Nanobody design against a bacterial aldehyde-activating protein

Target, bacterial aldehyde-activating protein: MTKAYSGSCHCGSVRFKAEVDLAQGTSRCNCSICTKSRFWKAVIASDAFTLTAGEDQIGQYRFGSETIIHCFCTRCGVKPFGRVEMGEHGSFVAINVACLDQLSPEDFSALPIAYENGREDDWDNAPIPTAYL

Starting nanobody, numbered sequentially: QVQLAESGGGLVQPGGSLRLSCSASGGSKSRKAMGWYRQAPGKQRELVASILLFAGGITNYADSVKGRFTISRDNVEKRVYLEMNNLKPEDTAVYYCNAGDRGVYYWGQGTQVTVSS

Folding the sequences together gives this model.
Amino acid sequence: MTKAYSGSCHCGSVRFKAEVDLAQGTSRCNCSICTKSRFWKAVIASDAFTLTAGEDQIGQYRFGSETIIHCFCTRCGVKPFGRVEMGEHGSFVAINVACLDQLSPEDFSALPIAYENGREDDWDNAPIPTAYL
Amino acid sequence: QVQLAESGGGLVQPGGSLRLSCSASGGSKSRKAMGWYRQAPGKQRELVASILLFAGGITNYADSVKGRFTISRDNVEKRVYLEMNNLKPEDTAVYYCNAGDRGVYYWGQGTQVTVSS
């Protein structure tokens, strides 16, 4: 069931709202940027995402194909979201699930997590191993 | 070298249903999204539906098909489906499967869907 969530970086400068059904799935990817940033994400349509504070406090990082623009708080360093451009297939936002403000530790622990093999650009098969993700 | 093959097109009466299938072969690399486009005679090719192959399979639909069409995938068989219900004469078109990533796209040869009495 889609619900409205508030989310923020650690210092509170960057804040957003997102409409997402977390039971539909979250993911962790073994690609280098997601591994280094520990990015636990849920992807939503761009129109389901609203940045509510801190636009001037957002740094952007792009590399490779630039499919994802990684957006981090310039004050505290936390990455609350990334923007995903898939051309004719649409525009999306990858939300950092750990940045959602309404979840208890029990809520976080119950979320389904899919593991993705972005390191090999293989979106058909889960990677092995996954315990470090 | 992703190769795409469509099937499931045909002739159907208004209000009928069809299920299109698109199979992918030749590798999984650079295939982050798949979708369906359609082109009627004398019209521009338009997006019908898309599905991202990562992050839970989020979908996107053209307004004209919302509530009537459903895109889905089968990772085991590497297929994407378009369930088309309550078909209307204006849905008549050649339907193309598309796969790719930002800036690199692959197209199938198309399958004809005709909705008429």

All structures and binding effects described here are computed predictions, not experimental measurements.

Trial 1 makes K32Y/L52F, and predicted binding is sharply reduced. In the parent, Lys32 rests against target Trp123, and Leu52 against target Met86 and Phe92. The variant cannot be placed reliably on the target, so contacts cannot show which aromatic ring is responsible.

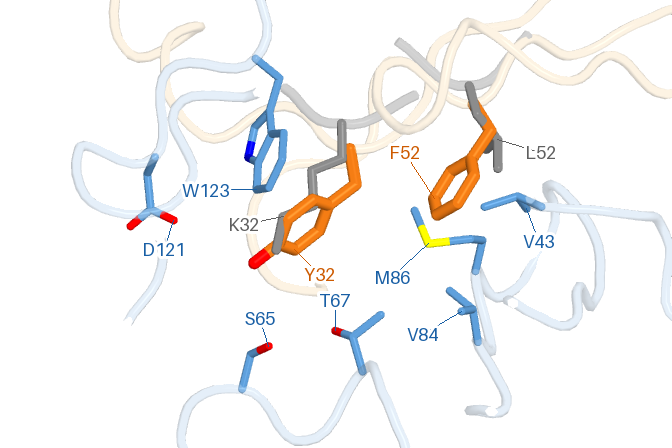
K32Y/L52F near target Met86 and Trp123, with old side chains gray, new ones orange and target residues blue. These views use one predicted model apiece and draw its polar contacts as dashes; only those that persist from model to model count as bonds in the text.

Trial 2, S30D/L52Y, underperforms in silico. Binder position 30 loses its backbone hydrogen bond to target Asp121. Tyr52 keeps target Met86 but loses Phe92, suggesting that a ring fits this hydrophobic patch less well than leucine.

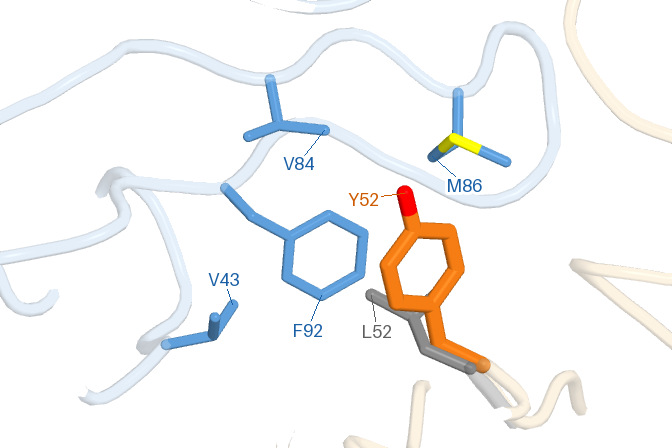
L52Y with target Val43, Val84, Met86 and Phe92.

In trial 3, A33V/S50R/F54W is predicted to be deleterious. Val33 and Arg50 preserve their predecessors' contacts with target His89. The larger Trp54 reaches target Lys41 and Val43 but leaves Met86. Binder Tyr37 also lets go of target Glu88, and Ser30 of target Asp121, so the added bulk may displace the nanobody.

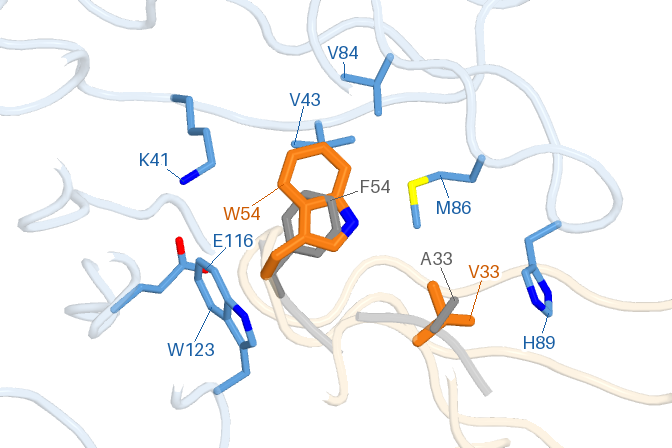
A33V/F54W with target Val43, Met86, His89 and Trp123.

Trial 4 tests G35M/I58V, which reduces predicted binding. Met35 lies against target His89, but binder Ala33 and Ser50 no longer do, possibly through crowding. Val58, one carbon shorter than isoleucine, keeps target Val43 and Phe92 but loses Ile44.

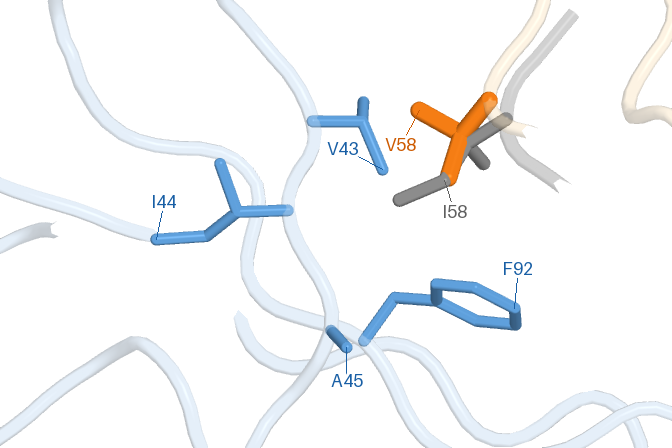
I58V with target Val43, Ile44 and Phe92.

Trial 5, L52H/R102K, is predicted to be strongly deleterious. The parent's Leu52 covers target Met86 and Phe92, and its Arg102 hydrogen-bonds to the backbone of target Glu66. No dependable model of the complex emerges. A polar ring may suit the hydrophobic patch poorly, though the lysine could also contribute.

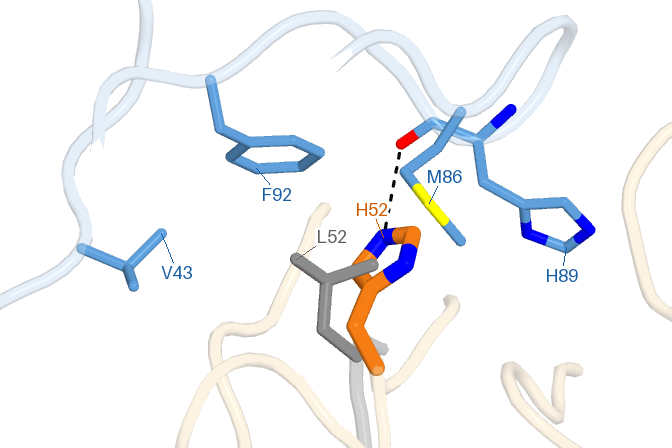
L52H with target Met86, His89 and Phe92.

With S30V/A55P in trial 6, predicted binding is reduced. Val30, like Asp30, loses the backbone bond to target Asp121. Pro55 exchanges target Val43 for Ser27 and Ala114 and gives up alanine's backbone hydrogen bond to target Glu116, as expected for a residue with no amide hydrogen to donate.

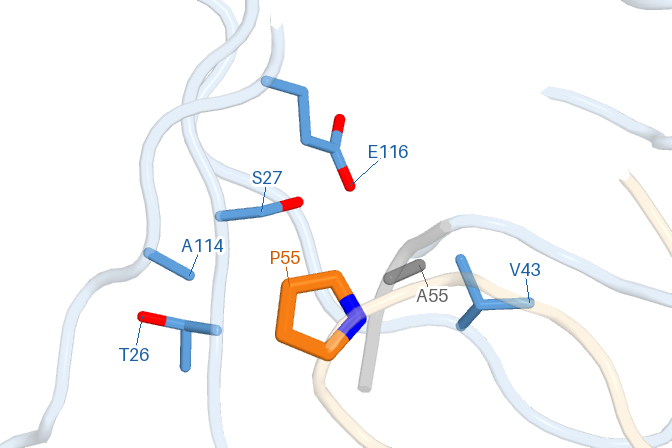
A55P with target Ser27, Val43, Ala114 and Glu116.

Trial 7, K32R/V104N, outperforms the parent in silico and takes its place. Arg32 lies against target Trp123 as lysine did, while Asn104 hydrogen-bonds to target His89, where valine had no lasting contact. Binder Arg102 gains a bond to the backbone of target Ser65, and binder Asp101 loses one to target Thr67. The new His89 bond is a plausible cause, but neither replacement is tested alone.

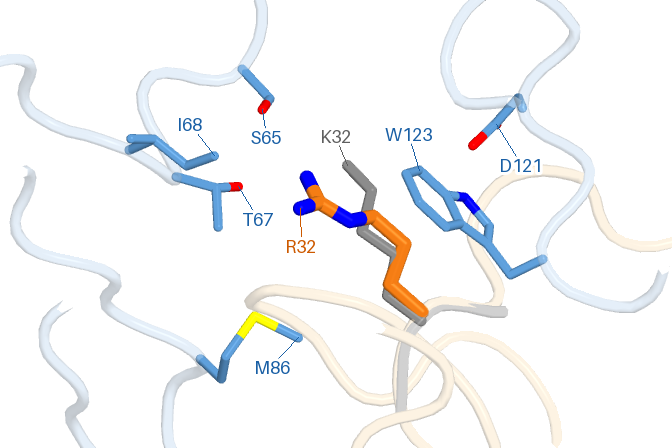
K32R with target Met86, Asp121 and Trp123.

Trial 8 introduces K29R/D101G and is predicted to be deleterious. Lys29 only grazed target Asp121, whereas Arg29 forms a salt bridge and a backbone contact with target Glu120. Gly101 gives up little direct contact. However, binder Ser30, Arg73 and Arg102 lose hydrogen bonds to target Asp121, Trp123 and Ser65, respectively, which may outweigh the new salt bridge.

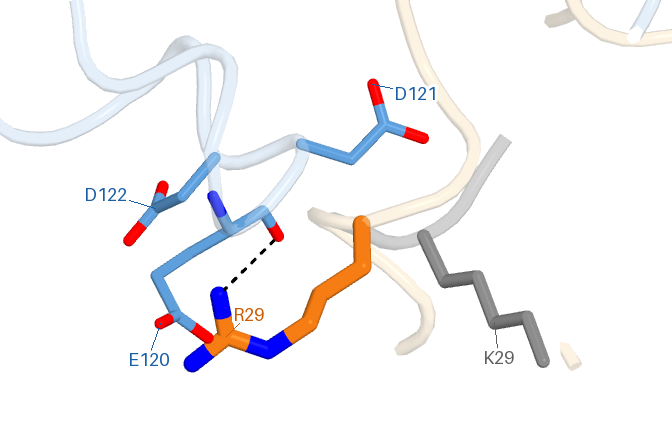
K29R with target Glu120, Asp121 and Asp122.

In trial 9, S30R/A33S greatly improves predicted binding, and this design becomes the parent. Arg30 retains the backbone bond to target Asp121, and its charge may complement the acidic stretch there. Ser33 keeps alanine's contact with target His89 and adds a hydrogen bond with little extra bulk. Binder Asn60 also bonds to the His89 backbone, although Arg102 loses target Ser65. The two replacements' contributions cannot be separated.

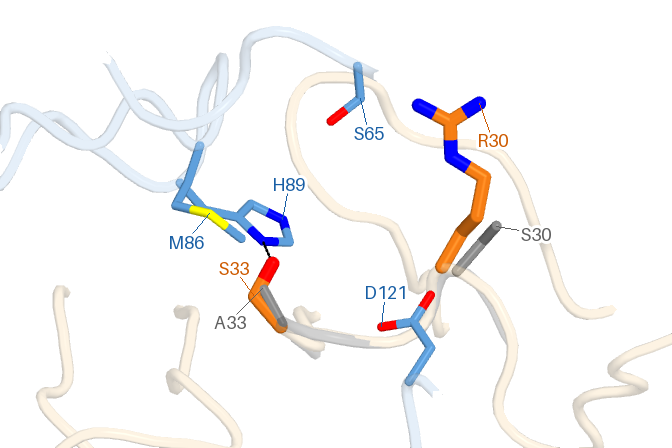
S30R/A33S with target His89 and Asp121.

Trial 10, K29S/R31I/A55G, underperforms in silico. Ile31 cannot make arginine's salt bridge with target Asp124 and merely brushes Trp123. Ser29 gains target Trp123 and Asp124, but binder Ser28 and Arg30 lose their hydrogen bonds to target Asp121. Gly55 keeps the bond to target Glu116 while losing Val43. The disturbed hold on the acidic loop seems the likeliest cause.

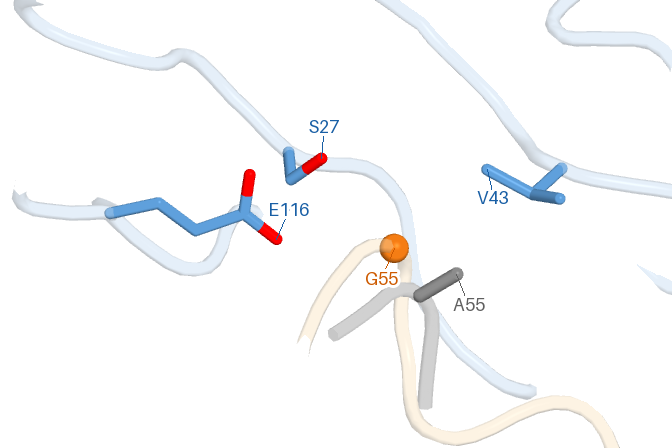
A55G with target Ser27, Val43 and Glu116.

For trial 11, S33G/F54R, predicted binding is severely reduced. The replacements remove the hydroxyl available to target His89 and put a charge where phenylalanine met target Met86 and Trp123. Either could matter, but the modelled placement is too uncertain to tell.

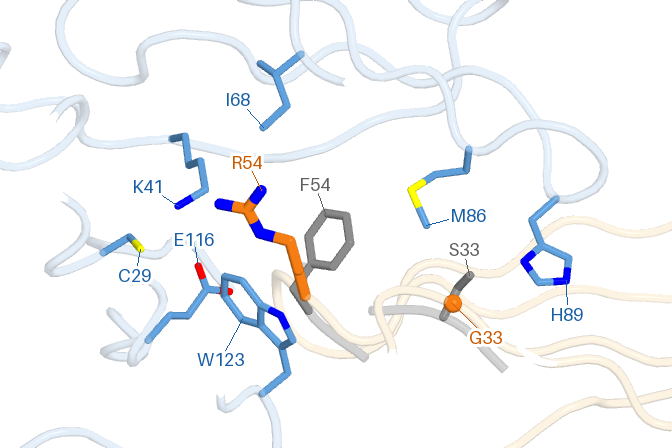
S33G/F54R with target Met86, His89 and Trp123.

Trial 12 makes K29N/D101R, which is predicted to be highly deleterious. Asn29 hydrogen-bonds to target Asp124, while Arg101 loses aspartate's faint contacts around target Thr67 and Met86. Binder Ser28 and Arg30 again lose their bonds to target Asp121. All three Lys29 variants lack the bond from position 30, hinting that this lysine helps position CDR1 despite its minimal contact.

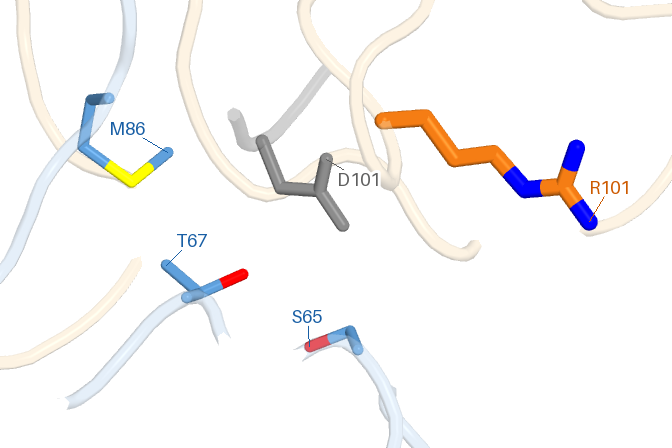
D101R with target Ser65, Thr67 and Met86.

Trial 13, F54W/N98G, underperforms by a wide margin in silico. As in trial 3, Trp54 reaches target Lys41, Val43 and Val84 but leaves Met86, so tryptophan may be too large here. Gly98, like asparagine, only skims target His89. Binder Asn60 loses its bond to the His89 backbone, and Asn104 loses one it makes to target Glu88 in this parent.

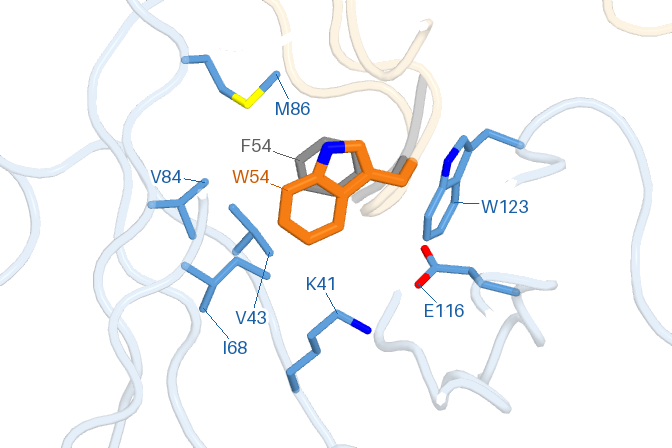
F54W with target Lys41, Val43, Met86 and Trp123.

In trial 14, S50T/N98I greatly reduces predicted binding. Thr50 adds a hydrogen bond to the backbone of target His89, and Ile98 presses against that residue more than asparagine did. Binder Ser33 no longer rests against His89, and Asn104 loses target Glu88. These contacts do not readily explain so large a drop, though both Asn98 variants lose that Glu88 bond.

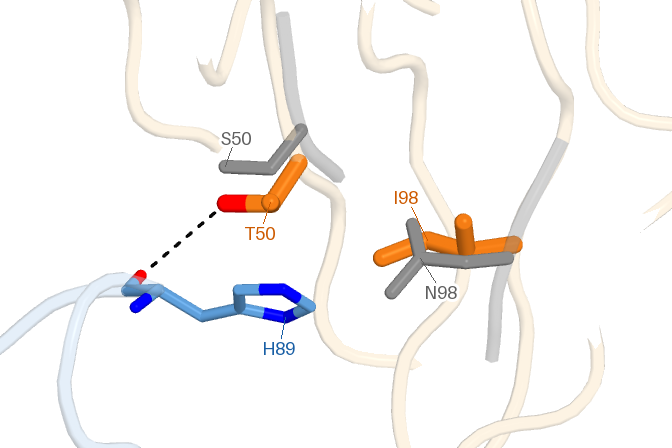
S50T/N98I with target His89.

Trial 15, M34T/A55G/G103D, is predicted to be beneficial and is carried forward. Thr34 has only marginal contact with target His89, and Asp103 no persistent contact, like the residues they replace. Gly55 keeps target Glu116 and loses Val43, as in trial 10. Binder Tyr105 gains hydrogen bonds to the backbones of target Met86 and Glu88, and Asn75 meets target Asp124, while Asn104 loses Glu88. The benefit may be indirect and cannot be assigned to one replacement.

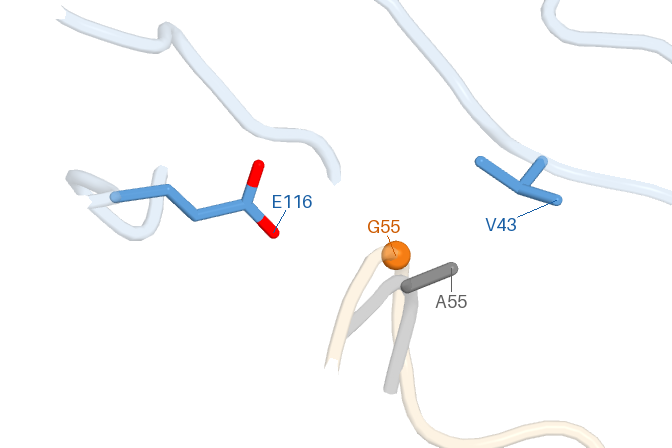
A55G with target Val43 and Glu116.

The best design overall carries S30R/K32R/A33S/M34T/A55G/G103D/V104N. It far outperforms the starting nanobody in silico, and its interface is modelled with confidence.

Final sequence: QVQLAESGGGLVQPGGSLRLSCSASGGSKRRRSTGWYRQAPGKQRELVASILLFGGGITNYADSVKGRFTISRDNVEKRVYLEMNNLKPEDTAVYYCNAGDRDNYYWGQGTQVTVSS

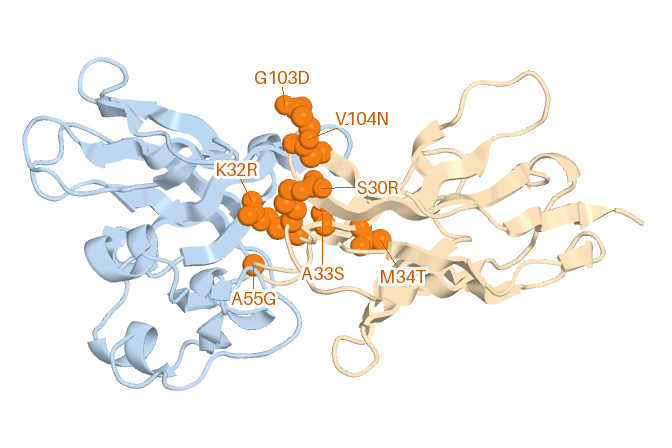
The final complex, with the target pale blue, the binder pale orange and side chains that differ from the start as orange spheres.

The predictions favor a binder that holds three parts of this target. The acidic loop from Asp121 to Asp124 suits a basic CDR1. Binder Arg32 forms a salt bridge with Asp121, Arg31 and framework Arg73 form salt bridges with Asp124, and Ser28 and Arg30 add hydrogen bonds involving the backbone. Keeping binder Lys29 appears to support this arrangement.

The hydrophobic surface of target Val43, Ile44, Met86, Phe92 and Trp123 suits the existing CDR2 side chains: Leu52, Phe54 and Ile58. Binder position 55 bonds to target Glu116 through its backbone, which alanine and glycine both allow.

Target His89 favors small, mostly polar neighbors, namely binder Ser33, Gly35, Ser50 and Asn98. Around it, binder Tyr37 bonds to target Glu88, while Arg102 and Tyr105 bond to the target backbone.

The predictions disfavor designs with rings at binder position 52, tryptophan or arginine at 54, proline at 55, extra bulk around target His89, or new CDR1 contacts that come at the expense of those with target Asp121. Because every trial combines replacements, each of these preferences remains an inference.